# Designing a minibinder against TonB

The target is the energy transducer TonB from Ferrimonas balearica.

Target sequence: MKRTVGGALLGLVIGLSGCQSSEPVYSGEIRPVGYMESAQLWQAKRSERLSAKAKRARQDLMASGGVMFFRYDIDSNGRLQNLQIIRSVPEGLISAEQFQAAQLVAERYQPTSGNEARVPVHVRGRQVHVAGGGVWLPPDEWSDEAVIAHWRSEFQ

Starting binder sequence: MEKESEITIKIEKNENGIDITVSLKDDQGVLLVDQIFDDDDSEDVIILRLLQAIEKALRVFLRRRR

Predicted structure:
């Protein structure tokens, strides 16, 4: 909740801008998508700085690498919702607390030209963190097993 | 398969620094190497990290070309 500045003169201008930011909006049926398809509908906004916690979590991932499977929504206002790690290979690669802190996906999105209707999405996220740095984003049509196998053969 | 591979460098200034992303895009998806710098990072550090990111992407590209 944002504080409003108490002014005698034009309170309507101040009051309208601050109150509408927190509630998720799911206009219509949420569409299940992979990570690559999500990028065709919602473009990440770039204004976030990494927190110190996020930098440390990312450094831990970079040290060993591994595969992470996670899920989240982008609601109709372009906001990240319900971010949750599902599993990792190796198991225990990152704690749930570190995962939430790592800022691996953007908090805010704008619709692309192909998504003027602001269709909300449920995203299957798959990120392969490469030891020494880098993230590989596999094609949506690859099975989880193929992603893991590729990580083992090409990036481990 | 005759697929085009693309390596790109995206540089984006934000409120307190710059973000540089080196990417390799091909039929196996996208490899991203992100480098995030504050206004306090020296030019030498930025250049070194950028060259390291380019090297990583290029090595993967060259392995796959064979």
């Amino acid at each position: 909740m944002k504080r409003t500045v108490g002014g005698a003169l034009l309170g309507l201008v101040i009051g309208l801008s601050g109150c509408q930011s927190s509630e998720p909006v799911y206009s219509g049926e949420i569409r299940p998508v992979g990570y690559m398809e999500s990028a065709q509908l919602w473009q990440a906004k770039r204004s976030e700085r990494l927190s110190a916690k996020a930098k440390r979590a990312r450094q831990d991932l970079m040290a060993s690498g591994g595969v992470m499977f996670f899920r989240y929504d982008i609601d109709s206002n372009g906001r990240l919702q319900n971010l949750q790690i599902i599993r990792s290979v190796p198991e225990g690669l990152i704690s749930a607390e570190q995962f939430q802190a790592a800022q691996l996906v953007a908090e805010r999105y704008q619709p692309t030209s192909g998504n003027e209707a602001r269709v909300p999405v449920h995203v299957r996220g798959r990120q392969v963190h490469v030891a020494g740095g880098g993230v590989w984003l596999p094609p949506d049509e690859w099975s989880d097993e193929a992603v893991i196998a590729h990580w083992r053969s090409e990036f481990q | 398969m005759e697929k085009e591979s693309e390596i790109t460098i995206k540089i984006e200034k934000n409120e307190n620094g710059i973000d540089i992303t080196v990417s390799l895009k091909d039929d196996q998806g996208v490899l991203l190497v992100d480098q995030i710098f504050d206004d306090d990072d020296s030019e030498d550090v930025i250049i070194l990290r950028l060259l390291q990111a380019i090297e990583k992407a290029l090595r993967v590209f060259l392995r796959r070309r064979r």

Nothing here was measured in the laboratory: all structures and effects on binding are predictions.

## The third strand

Design 1 changes the binder's leucine 32 to histidine. Leu32 makes a backbone hydrogen bond with target Val135 and rests against target Leu137. Swapping in histidine is predicted to leave an equally good binder, so the starting sequence remains the current lead. His32 keeps both contacts, and the tolerance may reflect how little backbone pairing depends on the side chain.

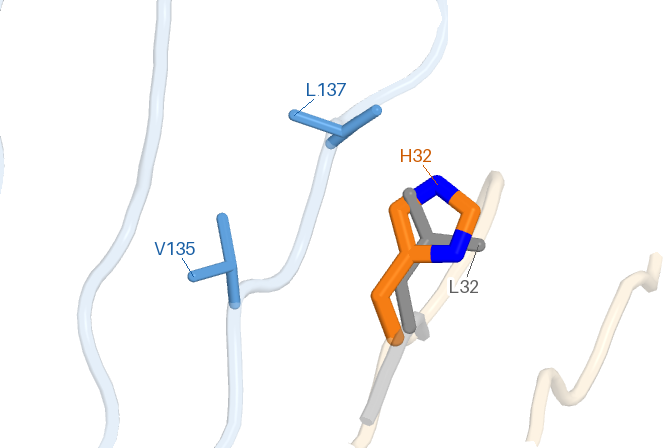
Leucine 32 to histidine beside target Val135 and Leu137, with the old side chain gray, the new one orange and target residues blue. In every panel, a dashed line is a polar contact in that particular model; some don't hold up in repeat predictions, and the text doesn't count them.

Design 2 changes valine 30 to phenylalanine. Val30 lies against target Met36 and pairs its backbone with target Leu137. The change is expected to leave affinity intact and is not kept. Phe30 preserves the pairing but leans on Leu137 instead of Met36, while the binder shifts and its Glu12 loses a salt bridge to target Arg46. That bridge appears dispensable.

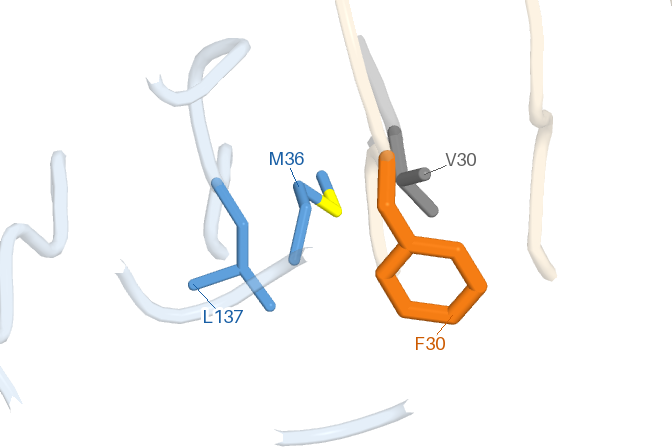
Valine 30 to phenylalanine, with target Met36 and Leu137.

## The helix and the loop before the third strand

Design 3 changes lysine 56 to glutamate. From the binder's helix, Lys56 contacts target Val130 and Gly133 and hydrogen-bonds to the backbone of Ala131 and Gly133. The variant underperforms the current lead in the prediction. Glu56 only grazes Val130, probably because a carboxylate cannot donate hydrogen bonds to backbone carbonyls as lysine can.

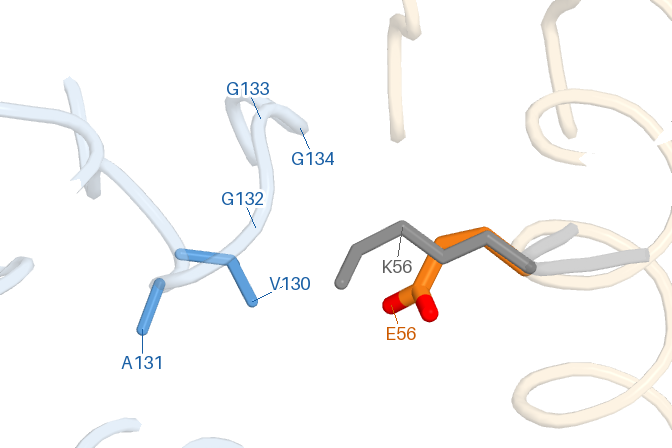
Lysine 56 to glutamate, with target residues Val130 through Gly134.

Design 4 changes arginine 63, which forms a salt bridge with target Glu154, to proline. The computed outcome is a loss of binding. Pro63 has no lasting contact with the target, and binder Gln28 loses its hydrogen bond to target His150. Binder Leu31 gains contacts with target Gly134 and Val135, but these seem not to offset the missing charge pair and proline's tendency to distort helices.

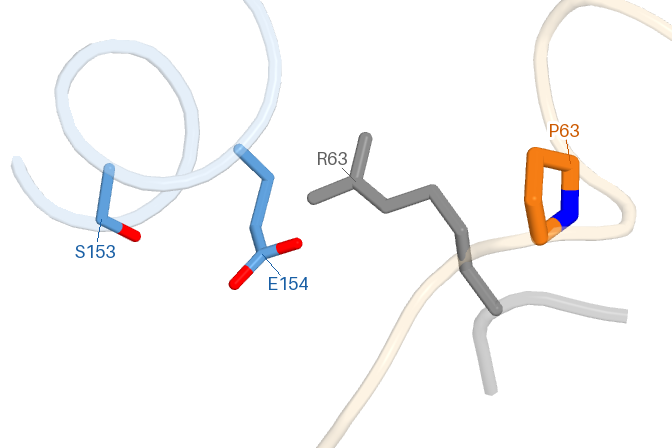
Arginine 63 to proline, with target Ser153 and Glu154.

Design 5 changes aspartate 27, a loop residue that brushes target Pro139, to lysine. The change is predicted to be neutral and is set aside. Lys27 only skims target Pro139 and Trp142, so its charge may matter little. The binder shifts, adding a contact between Leu32 and target Val135 while losing the Glu12 salt bridge and the hydrogen bond from Lys56 to target Gly133.

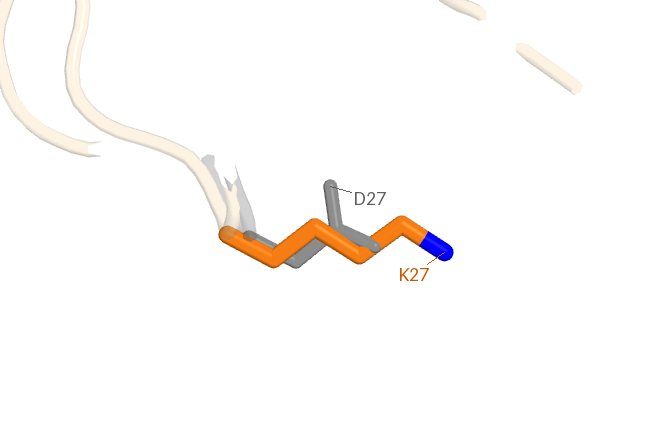
Aspartate 27 to lysine, with no target residue near enough to draw.

Design 6 changes arginine 64 to leucine. This helix residue lightly touches target His150 and Phe155. The model estimates that the change diminishes binding. Leu64 makes no stable contact, and the bond between binder Gln28 and target His150 disappears, hinting that the arginine supports its surroundings indirectly.

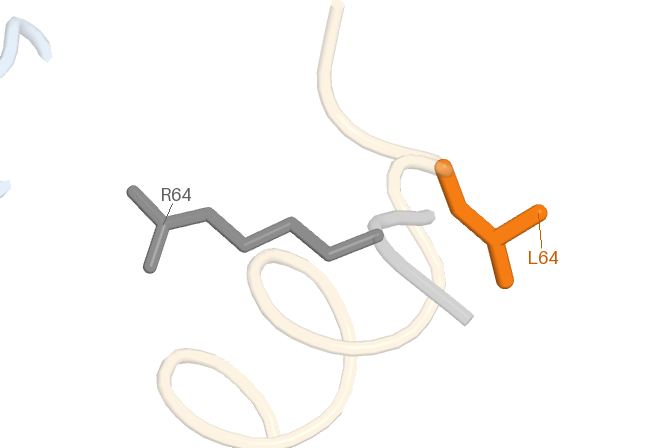
Arginine 64 to leucine, with the old binder laid onto the new pose and no target residue near enough to draw.

Design 7 changes glutamate 12 to leucine and glycine 29 to isoleucine. Glu12, in the first strand, pairs with target Arg46, while Gly29, in the loop, lies at the edge of contact with target Met36, Trp136, Leu137 and Pro139. Swapping in both is predicted to leave a far weaker binder. The model cannot place it reliably on the target. Crowding at position 29 is plausible, but this design cannot separate the two changes.

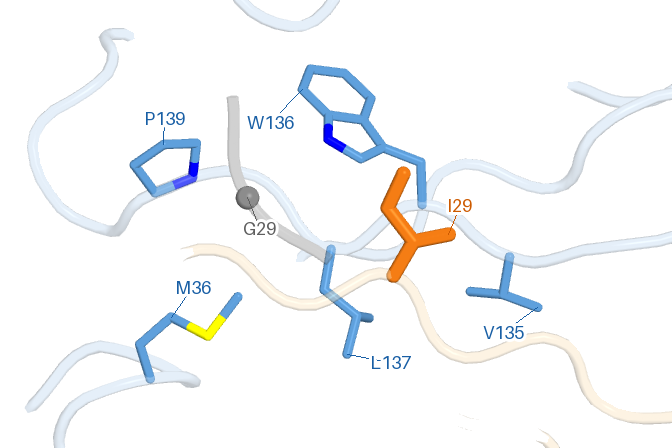
Glycine 29 to isoleucine, with the variant laid onto the earlier pose beside target Met36, Val135, Trp136, Leu137 and Pro139.

Design 8 returns to arginine 64, at the fringe of target His150 and Phe155, and changes it to methionine. This is expected to lower affinity. Met64 grazes target His150 and Glu154, and the binder loses both the Gln28 bond to His150 and the Glu12 salt bridge. Two nonpolar replacements now fare worse, suggesting that positive charge helps near Glu154, though the direct contacts do not establish this.

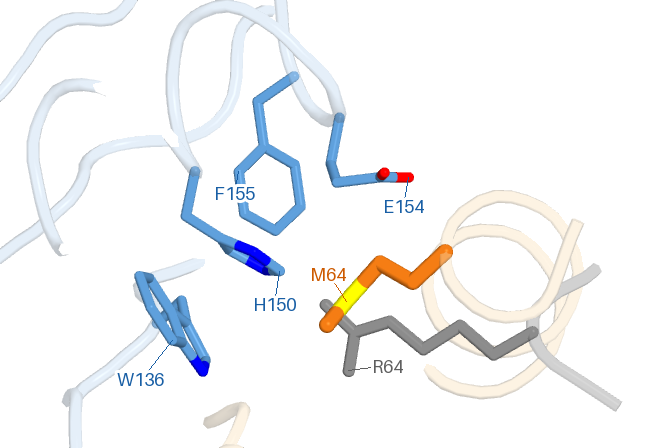
Arginine 64 to methionine, with the old binder laid onto the new pose beside target Trp136, His150, Glu154 and Phe155.

Design 9 changes only glycine 29, near target Met36, Trp136, Leu137 and Pro139, to aspartate. The prediction puts it far below the current lead. Again no dependable binding arrangement emerges. Since both a charged and a nonpolar side chain accompany this result, the loop probably needs glycine's small size or its unusual backbone freedom.

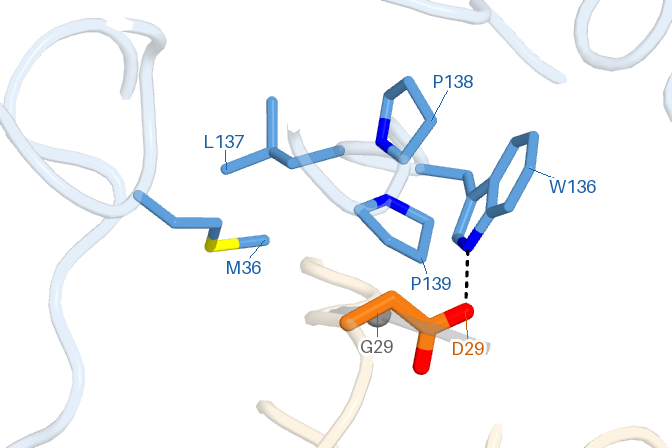
Glycine 29 to aspartate, with target Met36 and Trp136 through Pro139.

## The two loops and the third strand

Design 10 changes asparagine 16 to serine and glutamine 28 to tyrosine. Asn16 rests on target Arg49. Gln28 contacts target Trp142, hydrogen-bonds to His150 and makes a backbone hydrogen bond with Trp136. The computed outcome is a gain in binding, and this design becomes the current lead. Ser16 hardly reaches Arg49, while Tyr28 keeps the backbone bond and settles against both Trp142 and His150. A ring should suit these aromatic neighbors, although either change could contribute.

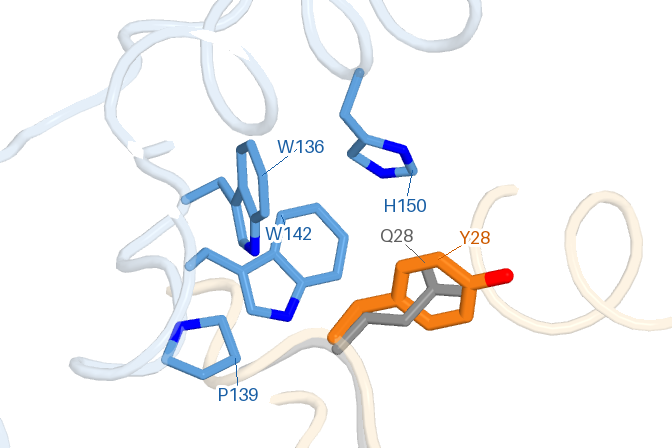
Glutamine 28 to tyrosine, with target Trp136, Pro139, Trp142 and His150.

Design 11 changes the new tyrosine 28, lying against target Trp142 and His150, to asparagine. The change is predicted to hurt binding severely. Asn28 retains the Trp136 and Trp142 contacts but loses His150, and binder Val60 loses a contact with target Phe155. Asparagine is probably too short to span the site.

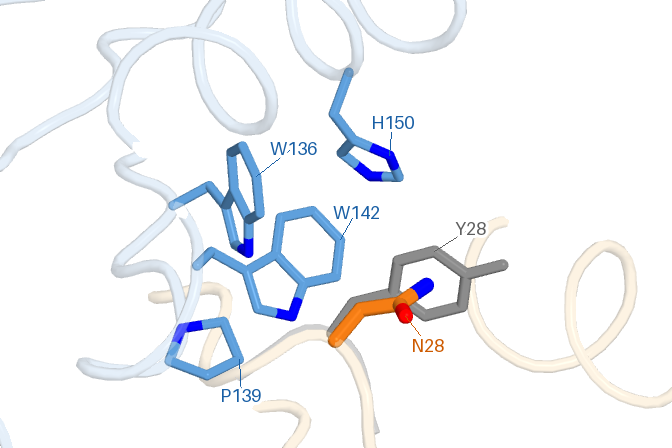
Tyrosine 28 to asparagine, with target Trp136, Pro139, Trp142 and His150.

Design 12 changes leucine 31, which sits against target Trp136, to phenylalanine. The model estimates that this boosts binding, and Phe31 joins Ser16 and Tyr28 in the current lead. The ring keeps Trp136 and also covers target Val130, Gly134 and Val135. Burying this broader nonpolar patch likely outweighs the loss of the contact between binder Val60 and target Phe155.

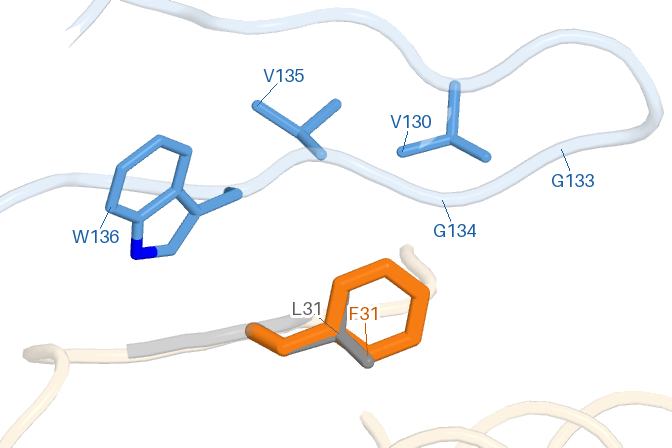
Leucine 31 to phenylalanine, with target Val130 and Gly133 through Trp136.

Design 13 changes valine 30 to isoleucine. In the current lead, Val30 touches target Met36 and Leu137 and pairs with the Leu137 backbone. Swapping in isoleucine should, by the prediction, leave an equally good binder, so valine stays. Ile30 reproduces these contacts, as suits a similar branched side chain, while the binder shifts and its Val60 regains target Phe155.

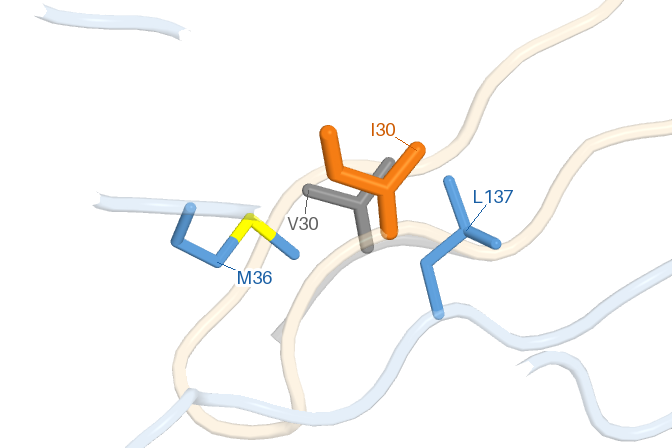
Valine 30 to isoleucine, with target Met36 and Leu137.

Design 14 changes serine 16 to lysine and tyrosine 28 to asparagine. Ser16 now hydrogen-bonds to the backbone of target Glu48, and Tyr28 still lies against target Trp142 and His150. Together the changes are expected to lower affinity. Lys16 only brushes target Ser47, Glu48 and Arg49, and Asn28 again misses His150. Design 11 suggests that losing tyrosine could account for the drop, leaving the effect of lysine unresolved.

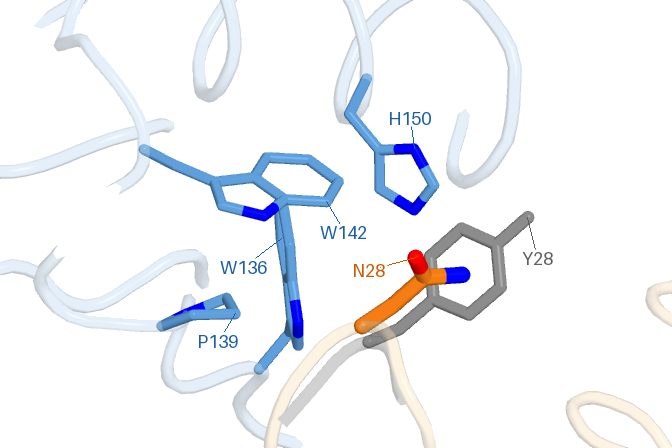
Tyrosine 28 to asparagine in design 14, with target Trp136, Pro139, Trp142 and His150.

Design 15 changes valine 30, in contact with target Met36 and Leu137, to methionine. It matches the current lead in the prediction and is not adopted. Met30 gives up both side-chain contacts but keeps the backbone bond, and binder Val60 recovers target Phe155. Every residue tried here preserves that bond, which seems to be the position's main contribution.

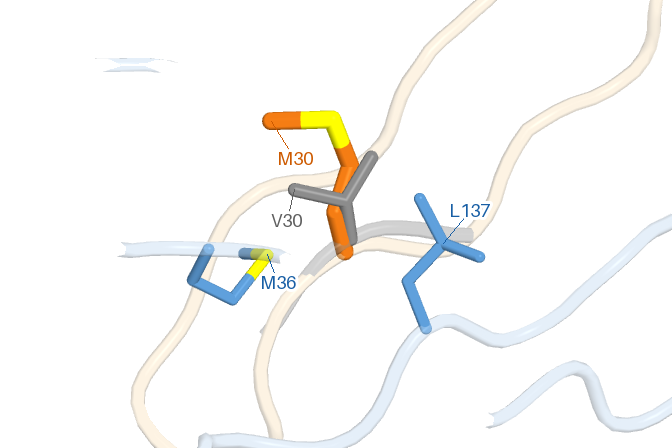
Valine 30 to methionine, with target Met36 and Leu137.

Design 16 changes serine 16, hydrogen-bonded to the backbone of target Glu48, to phenylalanine. The computed outcome is a gain in binding, and the change is kept. Phe16 trades that bond for contact along target Arg46, Ser47, Glu48 and Arg49, and binder Val60 again meets target Phe155. Although this target loop is polar, its backbone and side-chain carbons probably offer the ring a useful surface.

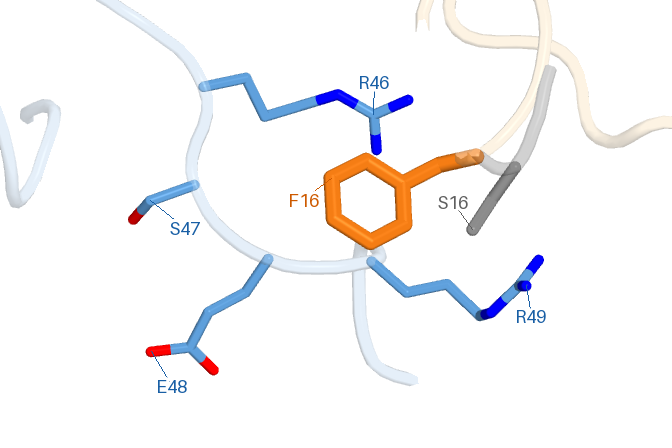
Serine 16 to phenylalanine, with target Arg46, Ser47, Glu48 and Arg49.

## The whole interface

Design 16 is the best overall. With Phe16, Tyr28 and Phe31, it is predicted to bind far better than the starting sequence, and its interface is modelled with confidence.

Final binder sequence: MEKESEITIKIEKNEFGIDITVSLKDDYGVFLVDQIFDDDDSEDVIILRLLQAIEKALRVFLRRRR

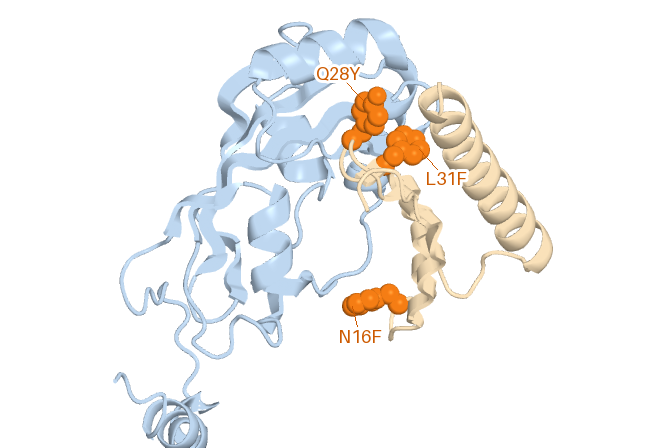
The final complex, with the target pale blue, the binder pale orange and side chains that differ from the start as orange spheres.

The predictions favor a binder that pairs its backbone with target Val135 and Leu137 through positions 32 and 30, where side chains have some latitude. Around this pairing they favor aromatic rings: Tyr28 against target Trp142 and His150, Phe31 over target Val130 and Gly134 through Trp136, and Phe16 along the target's Arg46 to Arg49 loop.

The final model also uses binder Asp19 to pair with target Arg46 and Asp38 with target Arg49 and Lys55, while binder Ile36 and Val60 cover target Leu50 and Phe155. These positions were not varied. Binder Arg63 now hydrogen-bonds to the backbone of target Glu154.

The predictions favor keeping Gly29 and the helix's Lys56, Arg63 and Arg64, although Lys56 and Arg64 are not among the final model's main contacts. They argue against a side chain at 29, short asparagine at 28, glutamate at 56, proline at 63, and leucine or methionine at 64.